# Mutating an antibody Fv against a ribbon-helix-helix antitoxin

Target, the ribbon-helix-helix domain antitoxin component of a toxin-antitoxin system: MITVQEVIEIRKINKILDKIEFCKKNTTKVEIKLFLMSIEQQFILKNSLTEKQMSALEGIYDAIMDYKDALWNDVGEAHLSTWG

Starting Fv: VH: DVQLQESGPSLVKPSQTLSLTCSVTGDSVTRIKLSWIRKFPGNRLEYMGYVRSDGSTYYNPSLKSRISITRDTSKNQYYLDLNSVTTEDTATYYCANGSLNYWGQGTLVTVSA VL: DIVLTQSPATLSVTPGNSVSLSCRASQSVFFYLHWYQQKSHESPRLLIKFENQLESGIPSRFSGSGSGTDFTLSINSVETEDFGMYFCQQTFALPRTFGGGTKLEIK

Here is the predicted structure of the unmutated complex.
Amino acid sequence: MITVQEVIEIRKINKILDKIEFCKKNTTKVEIKLFLMSIEQQFILKNSLTEKQMSALEGIYDAIMDYKDALWNDVGEAHLSTWG
Amino acid sequence: DVQLQESGPSLVKPSQTLSLTCSVTGDSVTRIKLSWIRKFPGNRLEYMGYVRSDGSTYYNPSLKSRISITRDTSKNQYYLDLNSVTTEDTATYYCANGSLNYWGQGTLVTVSA
Amino acid sequence: DIVLTQSPATLSVTPGNSVSLSCRASQSVFFYLHWYQQKSHESPRLLIKFENQLESGIPSRFSGSGSGTDFTLSINSVETEDFGMYFCQQTFALPRTFGGGTKLEIK
């Protein structure tokens, strides 16, 4: 029997893994991709990220979303340079 | 080009809510990511949070329970609400776009009894 | 939070001379480091984005270098219009954070 708490934990795990995968697919920089692969490996093994790792994942995600917002808005502010 | 301008009260009493508006104008401007930044006396800058073009928000954990960033897309206006202010919230408040290359002129808000 | 330490706090220079301003991060921010100028009674102005990319309309005497934890803003042949505050900012991790600033003033 899956409890409400167990469902909540499964959704949290899937959300983190999806965010890591999204970031891996959407970064062009090898050093960032390697960082993401490293924290993904830790998450698979330990089911957790440190506060620093989580903050970085959110920052990288944020930077990716900045790039997508710039392309959508056509404001000229952050073409490809946001990712460079 | 995009132009941003902050408006709101210059004086707020402790325990009240500080409320500011950022008006965004310019040629062919659409919904943008809108950030709020403040500068304290002594030149310290703090990134407060943002609302993205898709409506999602981020708030600095130091302000999490007190801050709200909203928008009215029909007016191209963005709003900052900061609850339960103290004198430590005295600062110049700026709105800026997502890449921080367009800034409003800033508005000084003093929190004083 | 990632702490950015800028040094020196104040830098006095004669126009025509070159200067370098330092920004050090408490952990690697890779290339997610940006530089801003703020003159008295003005809003901050983006100078350099992503470590070394000059923002459109910024004079070429400004340049950025470094990576990871140590970053430098260089101004070749300082002009009188360059005096003011300079801030670094990181966007690698949330919350986004700024350095404490360096004041560039006339000697």

The site was mostly helical, with a hydrophobic patch (I32, F35, A56, I60, A63), an acidic stretch (E58, D62, D66, D69) and K29 in a nearby loop. H: and L: mark heavy- and light-chain residues, numbered sequentially along each chain; target residues have no prefix.

All structures and binding changes came from a model's predictions, and none was measured. Each candidate was built on the baseline, the best design up to that point.

## Candidate 1

H:R52G, H:N97E and H:Y102F were combined. H:R52 had formed salt bridges with D62, D66 and D69 and lain against M65; H:N97 had no steady contact, and H:Y102 grazed V75.

The calculation strongly disfavored the candidate and gave no reliable pose. Removing a cation from the acidic stretch was a plausible cause, though it was not tested alone.

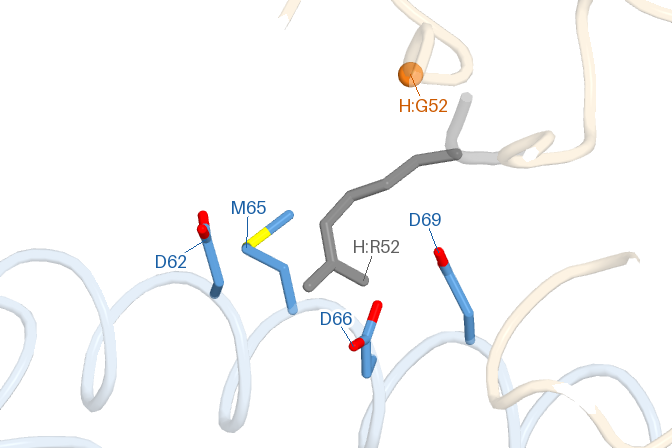
H:R52G near D62, M65, D66 and D69, with the old side chain gray, the new residue orange and target residues blue. In every panel, a dashed line is a polar contact in that particular model; the text counts only contacts that most of the models share.

## Candidate 2

H:Y50R replaced a hydrogen-bond partner of D62. L:Y32N and L:F92N replaced rings resting on I32 and A63, and on F35, A56 and I60, respectively.

Binding was predicted to diminish sharply, and the Fv could not be placed with confidence. Small, polar asparagines probably covered the hydrophobic patch poorly.

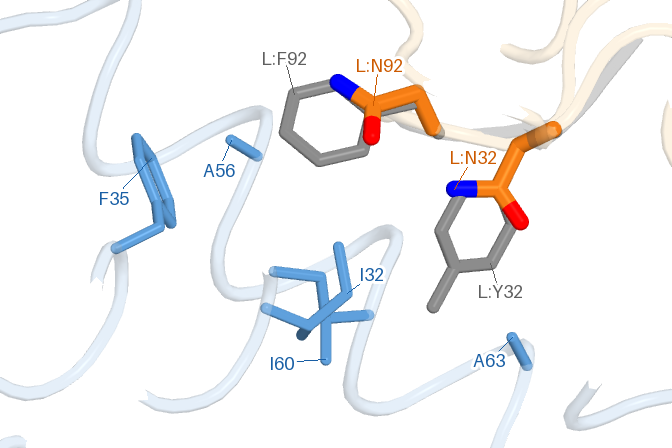
L:Y32N and L:F92N, overlaid on the baseline pose, with I32, F35, A56, I60 and A63.

## Candidate 3

L:F92N returned alongside H:R31I, H:S53G and H:S99D. H:R31 had a backbone hydrogen bond to N73, H:S53 hydrogen-bonded to D69, and H:S99 had no lasting contact.

The modelled interface deteriorated severely, leaving no dependable pose. Losing the L:F92 ring may have hurt, as may adding negative charge against an acidic site.

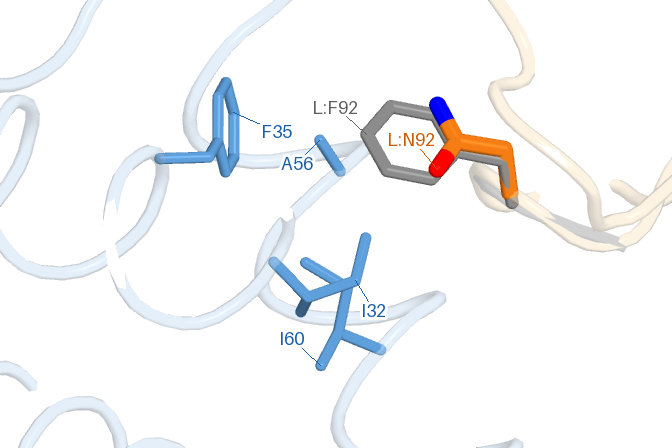
L:F92N, overlaid on the baseline pose, with I32, F35, A56 and I60.

## Candidate 4

The mutations were H:Y50F, H:S99V, L:F50I and L:F92M. H:Y50 had bonded to D62, H:S99 was unengaged, L:F50 lay against S81 and T82, and L:F92 covered the hydrophobic patch.

This set was heavily disfavored by the calculation, with no credible pose. Greasy replacements were not enough, perhaps because phenylalanine lacks the hydroxyl for D62 and methionine lacks a flat ring.

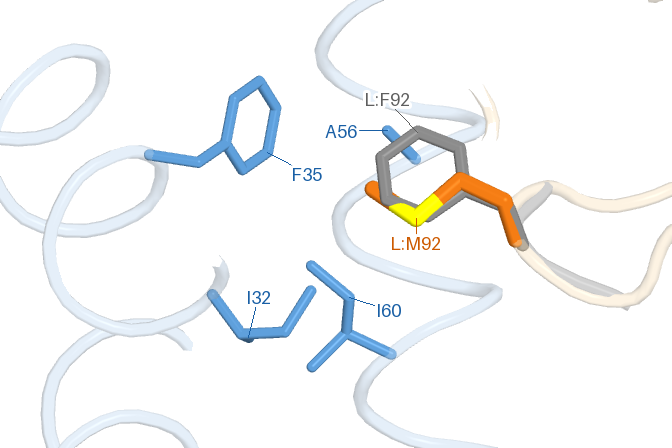
L:F92M with I32, F35, A56 and I60.

## Candidate 5

H:R31K altered the residue whose backbone bonded to N73, and H:S99N altered one with no stable partner.

The pair was predicted to boost binding and became the baseline. Neither new residue held a steady contact, while H:T30 lost its bond to N73 and L:F31 left G84. The contacts did not explain the gain.

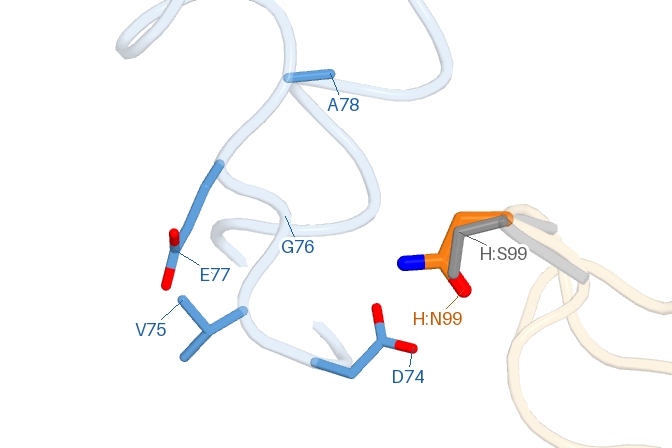
H:S99N with D74, V75, G76, E77 and A78.

## Candidate 6

H:T30R and the reversion H:K31R changed residues that now lacked steady contacts. L:F31D replaced a ring against K29, E31 and I32. L:L94R replaced a leucine that touched E58 and bonded to S55 through its backbone.

The modelled interface improved, and all four mutations were carried forward. In a shifted pose, L:D31 formed a salt bridge with K29, and L:R94 bridged to E58 and D62 while keeping a backbone bond to S55. H:K33 and L:R96 let go of D62, and both mutated heavy-chain residues stayed unengaged. Charge matching probably helped, though no mutation could be credited individually.

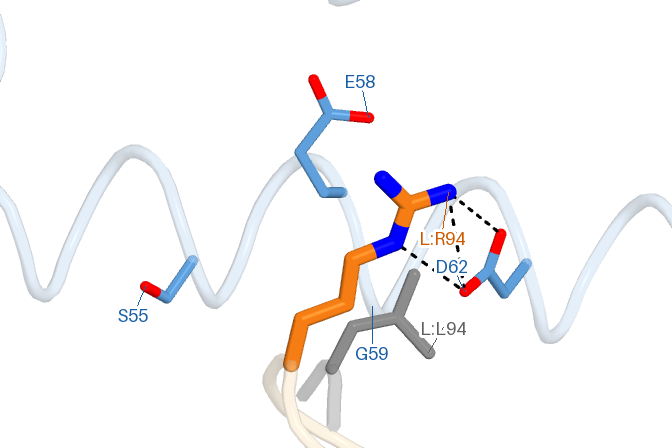
L:L94R with S55, E58, G59 and D62.

## Candidate 7

L:Q27Y, L:F30Y and L:F92W each enlarged a side chain. L:Q27 had brushed K52, L:F30 covered E31, I32 and F35, and L:F92 covered I32, F35, A56 and I60.

Predicted binding fell steeply, and no trustworthy pose emerged. The patch may have had little room for a larger ring or a buried hydroxyl.

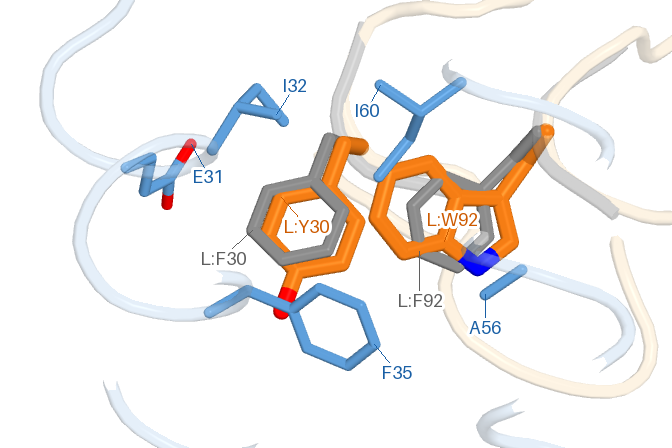
L:F92W and L:F30Y with E31, I32, F35, A56 and I60.

## Candidate 8

H:R52S removed the arginine bridging D62, D66 and D69, while L:F92Y added a hydroxyl to the ring on the hydrophobic patch.

The calculation disfavored this pair by a wide margin. The pose moved, and H:S52 held no steady contact. L:Y92 kept I32, A56 and I60 and gained a backbone bond to I60, but both it and L:F30 lost F35. Either the missing charge or the poorer packing could have been responsible.

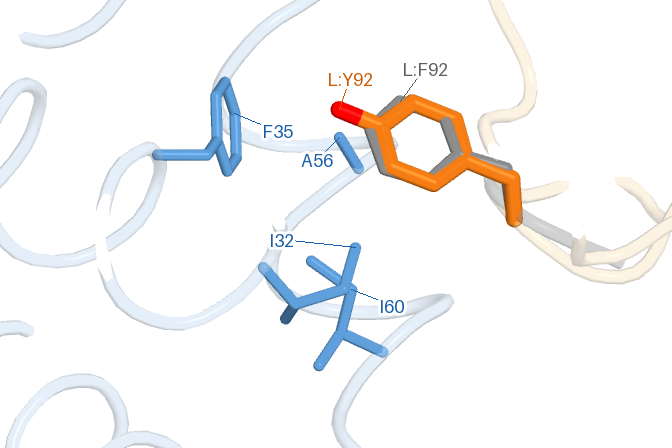
L:F92Y with I32, F35, A56 and I60.

## Candidate 9

L:Y32D replaced a ring touching K29, I32 and A63, and L:A93P replaced a small residue against S55.

The modelled interface deteriorated badly, and the placement was uncertain. A carboxylate beside hydrophobic residues was likely costly, and proline may have distorted the loop that bonded to S55.

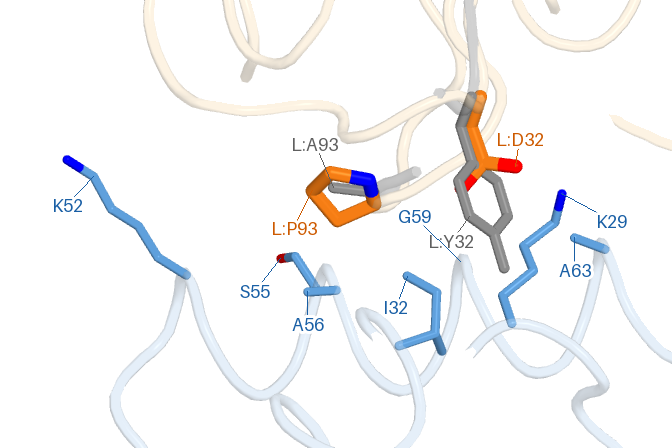
L:Y32D and L:A93P, overlaid on the baseline pose, with K29, I32, K52, S55, A56, G59 and A63.

## Candidate 10

H:R31H changed an arginine without a steady partner, and L:D31E lengthened the acid paired with K29.

Together they were predicted to diminish binding greatly. H:H31 remained unengaged. L:E31 kept the salt bridge but came close to the target's E31, suggesting repulsion. As the pose shifted, L:F50 lost K29, while H:N99 reached S81 and L:H34 reached W83.

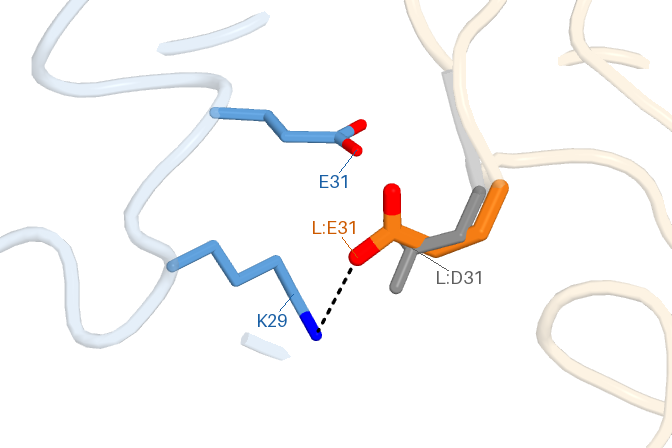
L:D31E with the target's K29 and E31.

## Candidate 11

H:D27E extended a residue with no regular contact, and L:F92E put an acid in place of the ring on I32, F35, A56 and I60.

The candidate was strongly disfavored, and its pose was unresolved. Burying a charge in the hydrophobic patch was the likelier problem.

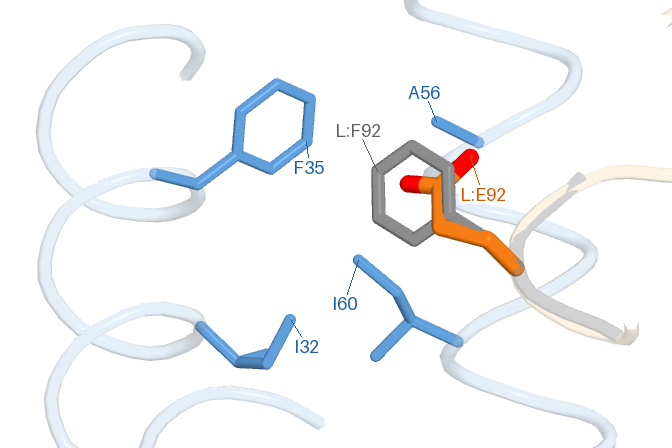
L:F92E, overlaid on the baseline pose, with I32, F35, A56 and I60.

## Candidate 12

H:S53Y, L:E51A and L:T91I targeted the margins. H:S53 now only grazed D69, L:E51 had no steady contact, and L:T91 brushed G59.

The calculation favored the trio, which became the baseline. The new residues touched little: H:Y53 skimmed D69, L:I91 skimmed G59 and A63, and L:A51 stayed unengaged. Elsewhere, H:R31 settled against D69 and W72 and regained its backbone bond to N73, while H:R52 lost its bonds to D62 and D66. The benefit may have been indirect, through loop positioning or reduced negative charge.

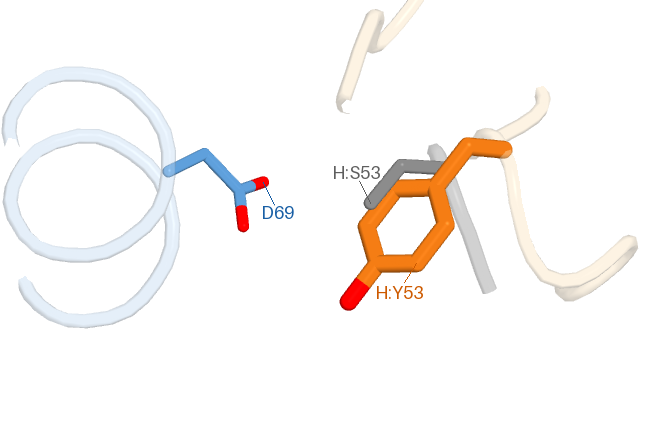
H:S53Y with D69.

## Candidate 13

H:S28T, H:Y50T, H:G98F and L:Y32H came together. H:S28 was unengaged, H:Y50 bonded to D62, H:G98 grazed D66, and L:Y32 spanned K29, I32, I60 and A63.

A large loss of binding was predicted. The pose changed: H:T50 lost D62, L:H32 retained only K29 and I32, and H:R31 left D69, W72 and N73. H:F98 lay against D66, but apparently could not offset these losses.

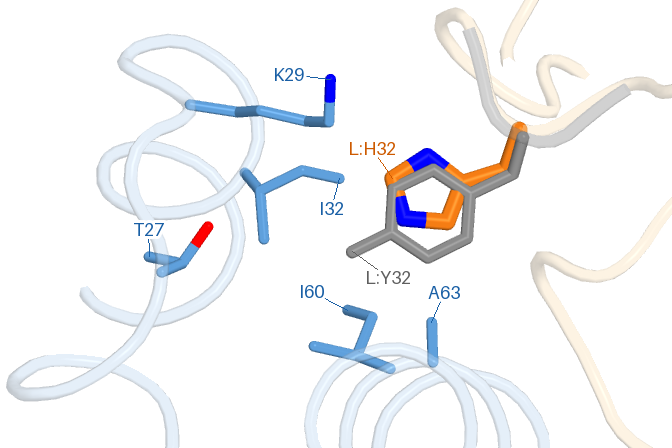
L:Y32H with T27, K29, I32, I60 and A63.

## Candidate 14

H:R31F replaced the arginine against D69, W72 and N73, and L:A93Q enlarged the alanine against S55.

The modelled interface deteriorated. L:Q93 added A56 and a hydrogen bond to the K52 backbone, but H:F31 only brushed N73, and H:I32 took over the packing on D69 and W72. A cation may suit this acidic, aromatic corner better than a neutral ring.

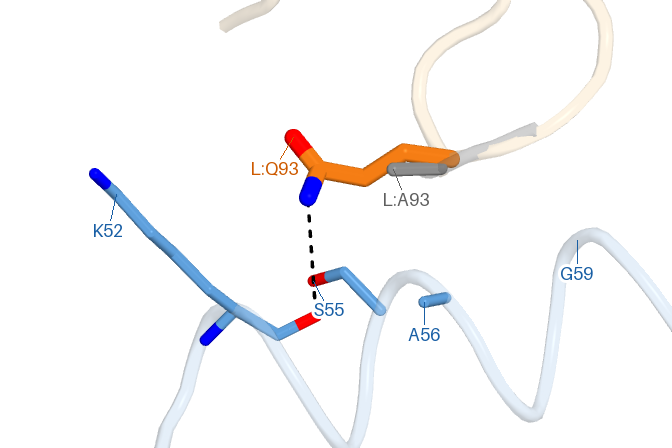
L:A93Q with K52, S55, A56 and G59.

## Candidate 15

The mutations were H:V29H, H:G98T, L:A93S and L:R96Y. The original residues had, in that order, rested on N73, grazed D66, touched S55 and formed a salt bridge with D66.

Predicted binding was essentially unchanged, so the baseline stayed. L:Y96 lay against G59 and hydrogen-bonded to D62, H:T98 met D66, and H:R52 recovered D62. Meanwhile H:H29 and L:S93 made only light contact, and L:F92 lost I32. Gains and losses seemed to cancel.

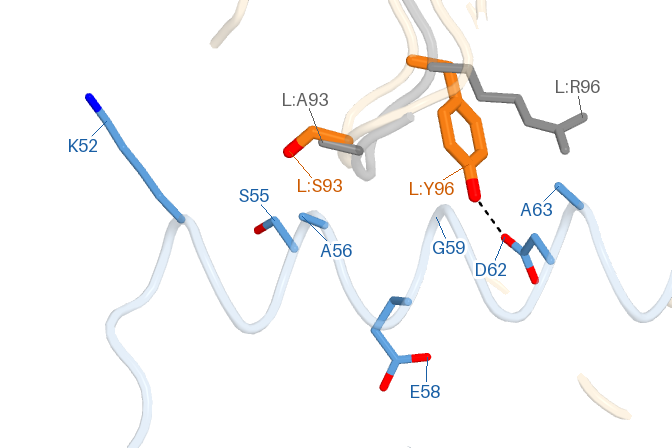
L:R96Y and L:A93S with K52, S55, A56, E58, G59, D62 and A63.

## Candidate 16

L:Y32R and L:F50Y changed rings touching K29, with L:Y32 also covering I32, I60 and A63. L:R94S removed the arginine paired with E58 and D62.

The calculation showed no clear preference, and the mutations were not kept. L:R32 lay against I32 and W83, L:Y50 brushed A63, T82 and W83, and L:S94 preserved backbone bonding to S55. H:Y50 lost its bond to D62, but H:K33 and H:R52 engaged that residue, possibly compensating. Arginine's long stalk may have supplied some of the packing that shorter replacements of L:Y32 could not.

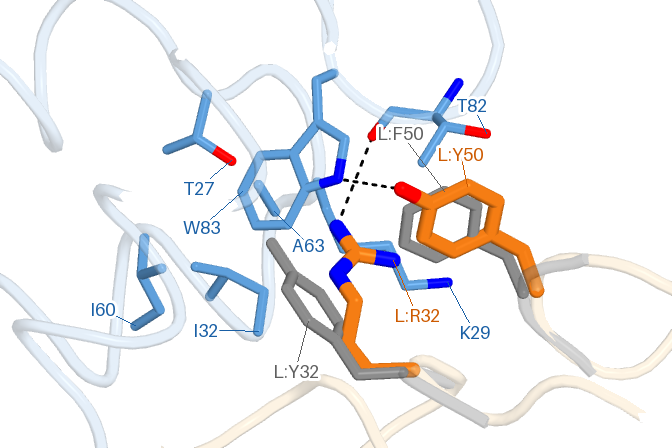
L:Y32R and L:F50Y with T27, K29, I32, I60, A63, T82 and W83.

## The best design and what the target wants

Candidate 12 was the best overall: VH: DVQLQESGPSLVKPSQTLSLTCSVTGDSVRRIKLSWIRKFPGNRLEYMGYVRYDGSTYYNPSLKSRISITRDTSKNQYYLDLNSVTTEDTATYYCANGNLNYWGQGTLVTVSA VL: DIVLTQSPATLSVTPGNSVSLSCRASQSVFDYLHWYQQKSHESPRLLIKFANQLESGIPSRFSGSGSGTDFTLSINSVETEDFGMYFCQQIFARPRTFGGGTKLEIK

It carried H:T30R, H:S53Y, H:S99N, L:F31D, L:E51A, L:T91I and L:L94R. Its interface was confidently modelled, and it was predicted to bind far better than the starting Fv.

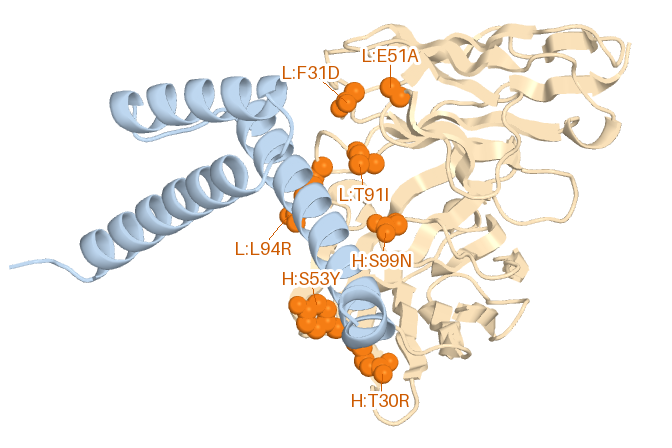
The final complex, with the target pale blue, the binder pale orange and side chains differing from the start as orange spheres.

Because mutations always came in groups, preferences at single positions remain inferences. On the hydrophobic patch, the predictions favored L:F30, L:Y32 and especially L:F92. Every candidate replacing L:F92 fared far worse, even with another aromatic.

Along the acidic stretch, they favored cations and hydrogen-bond donors: H:R52 at D69, H:K33 and L:R96 at D66, H:Y50 at D62, and L:R94 at E58 and D62. H:R52 and H:Y50 were never replaced without a large predicted loss, whereas L:R94 and L:R96 could be exchanged when other contacts formed. At the edges, the favored design had a short acid, L:D31, facing K29, a small L:A93 beside the backbone bond to S55, and H:R31 against D69 and W72.

The predictions argued against short polar or acidic side chains on the hydrophobic patch, extra bulk at L:F92, a longer acid near the target's E31, and stripping the charge from H:R52.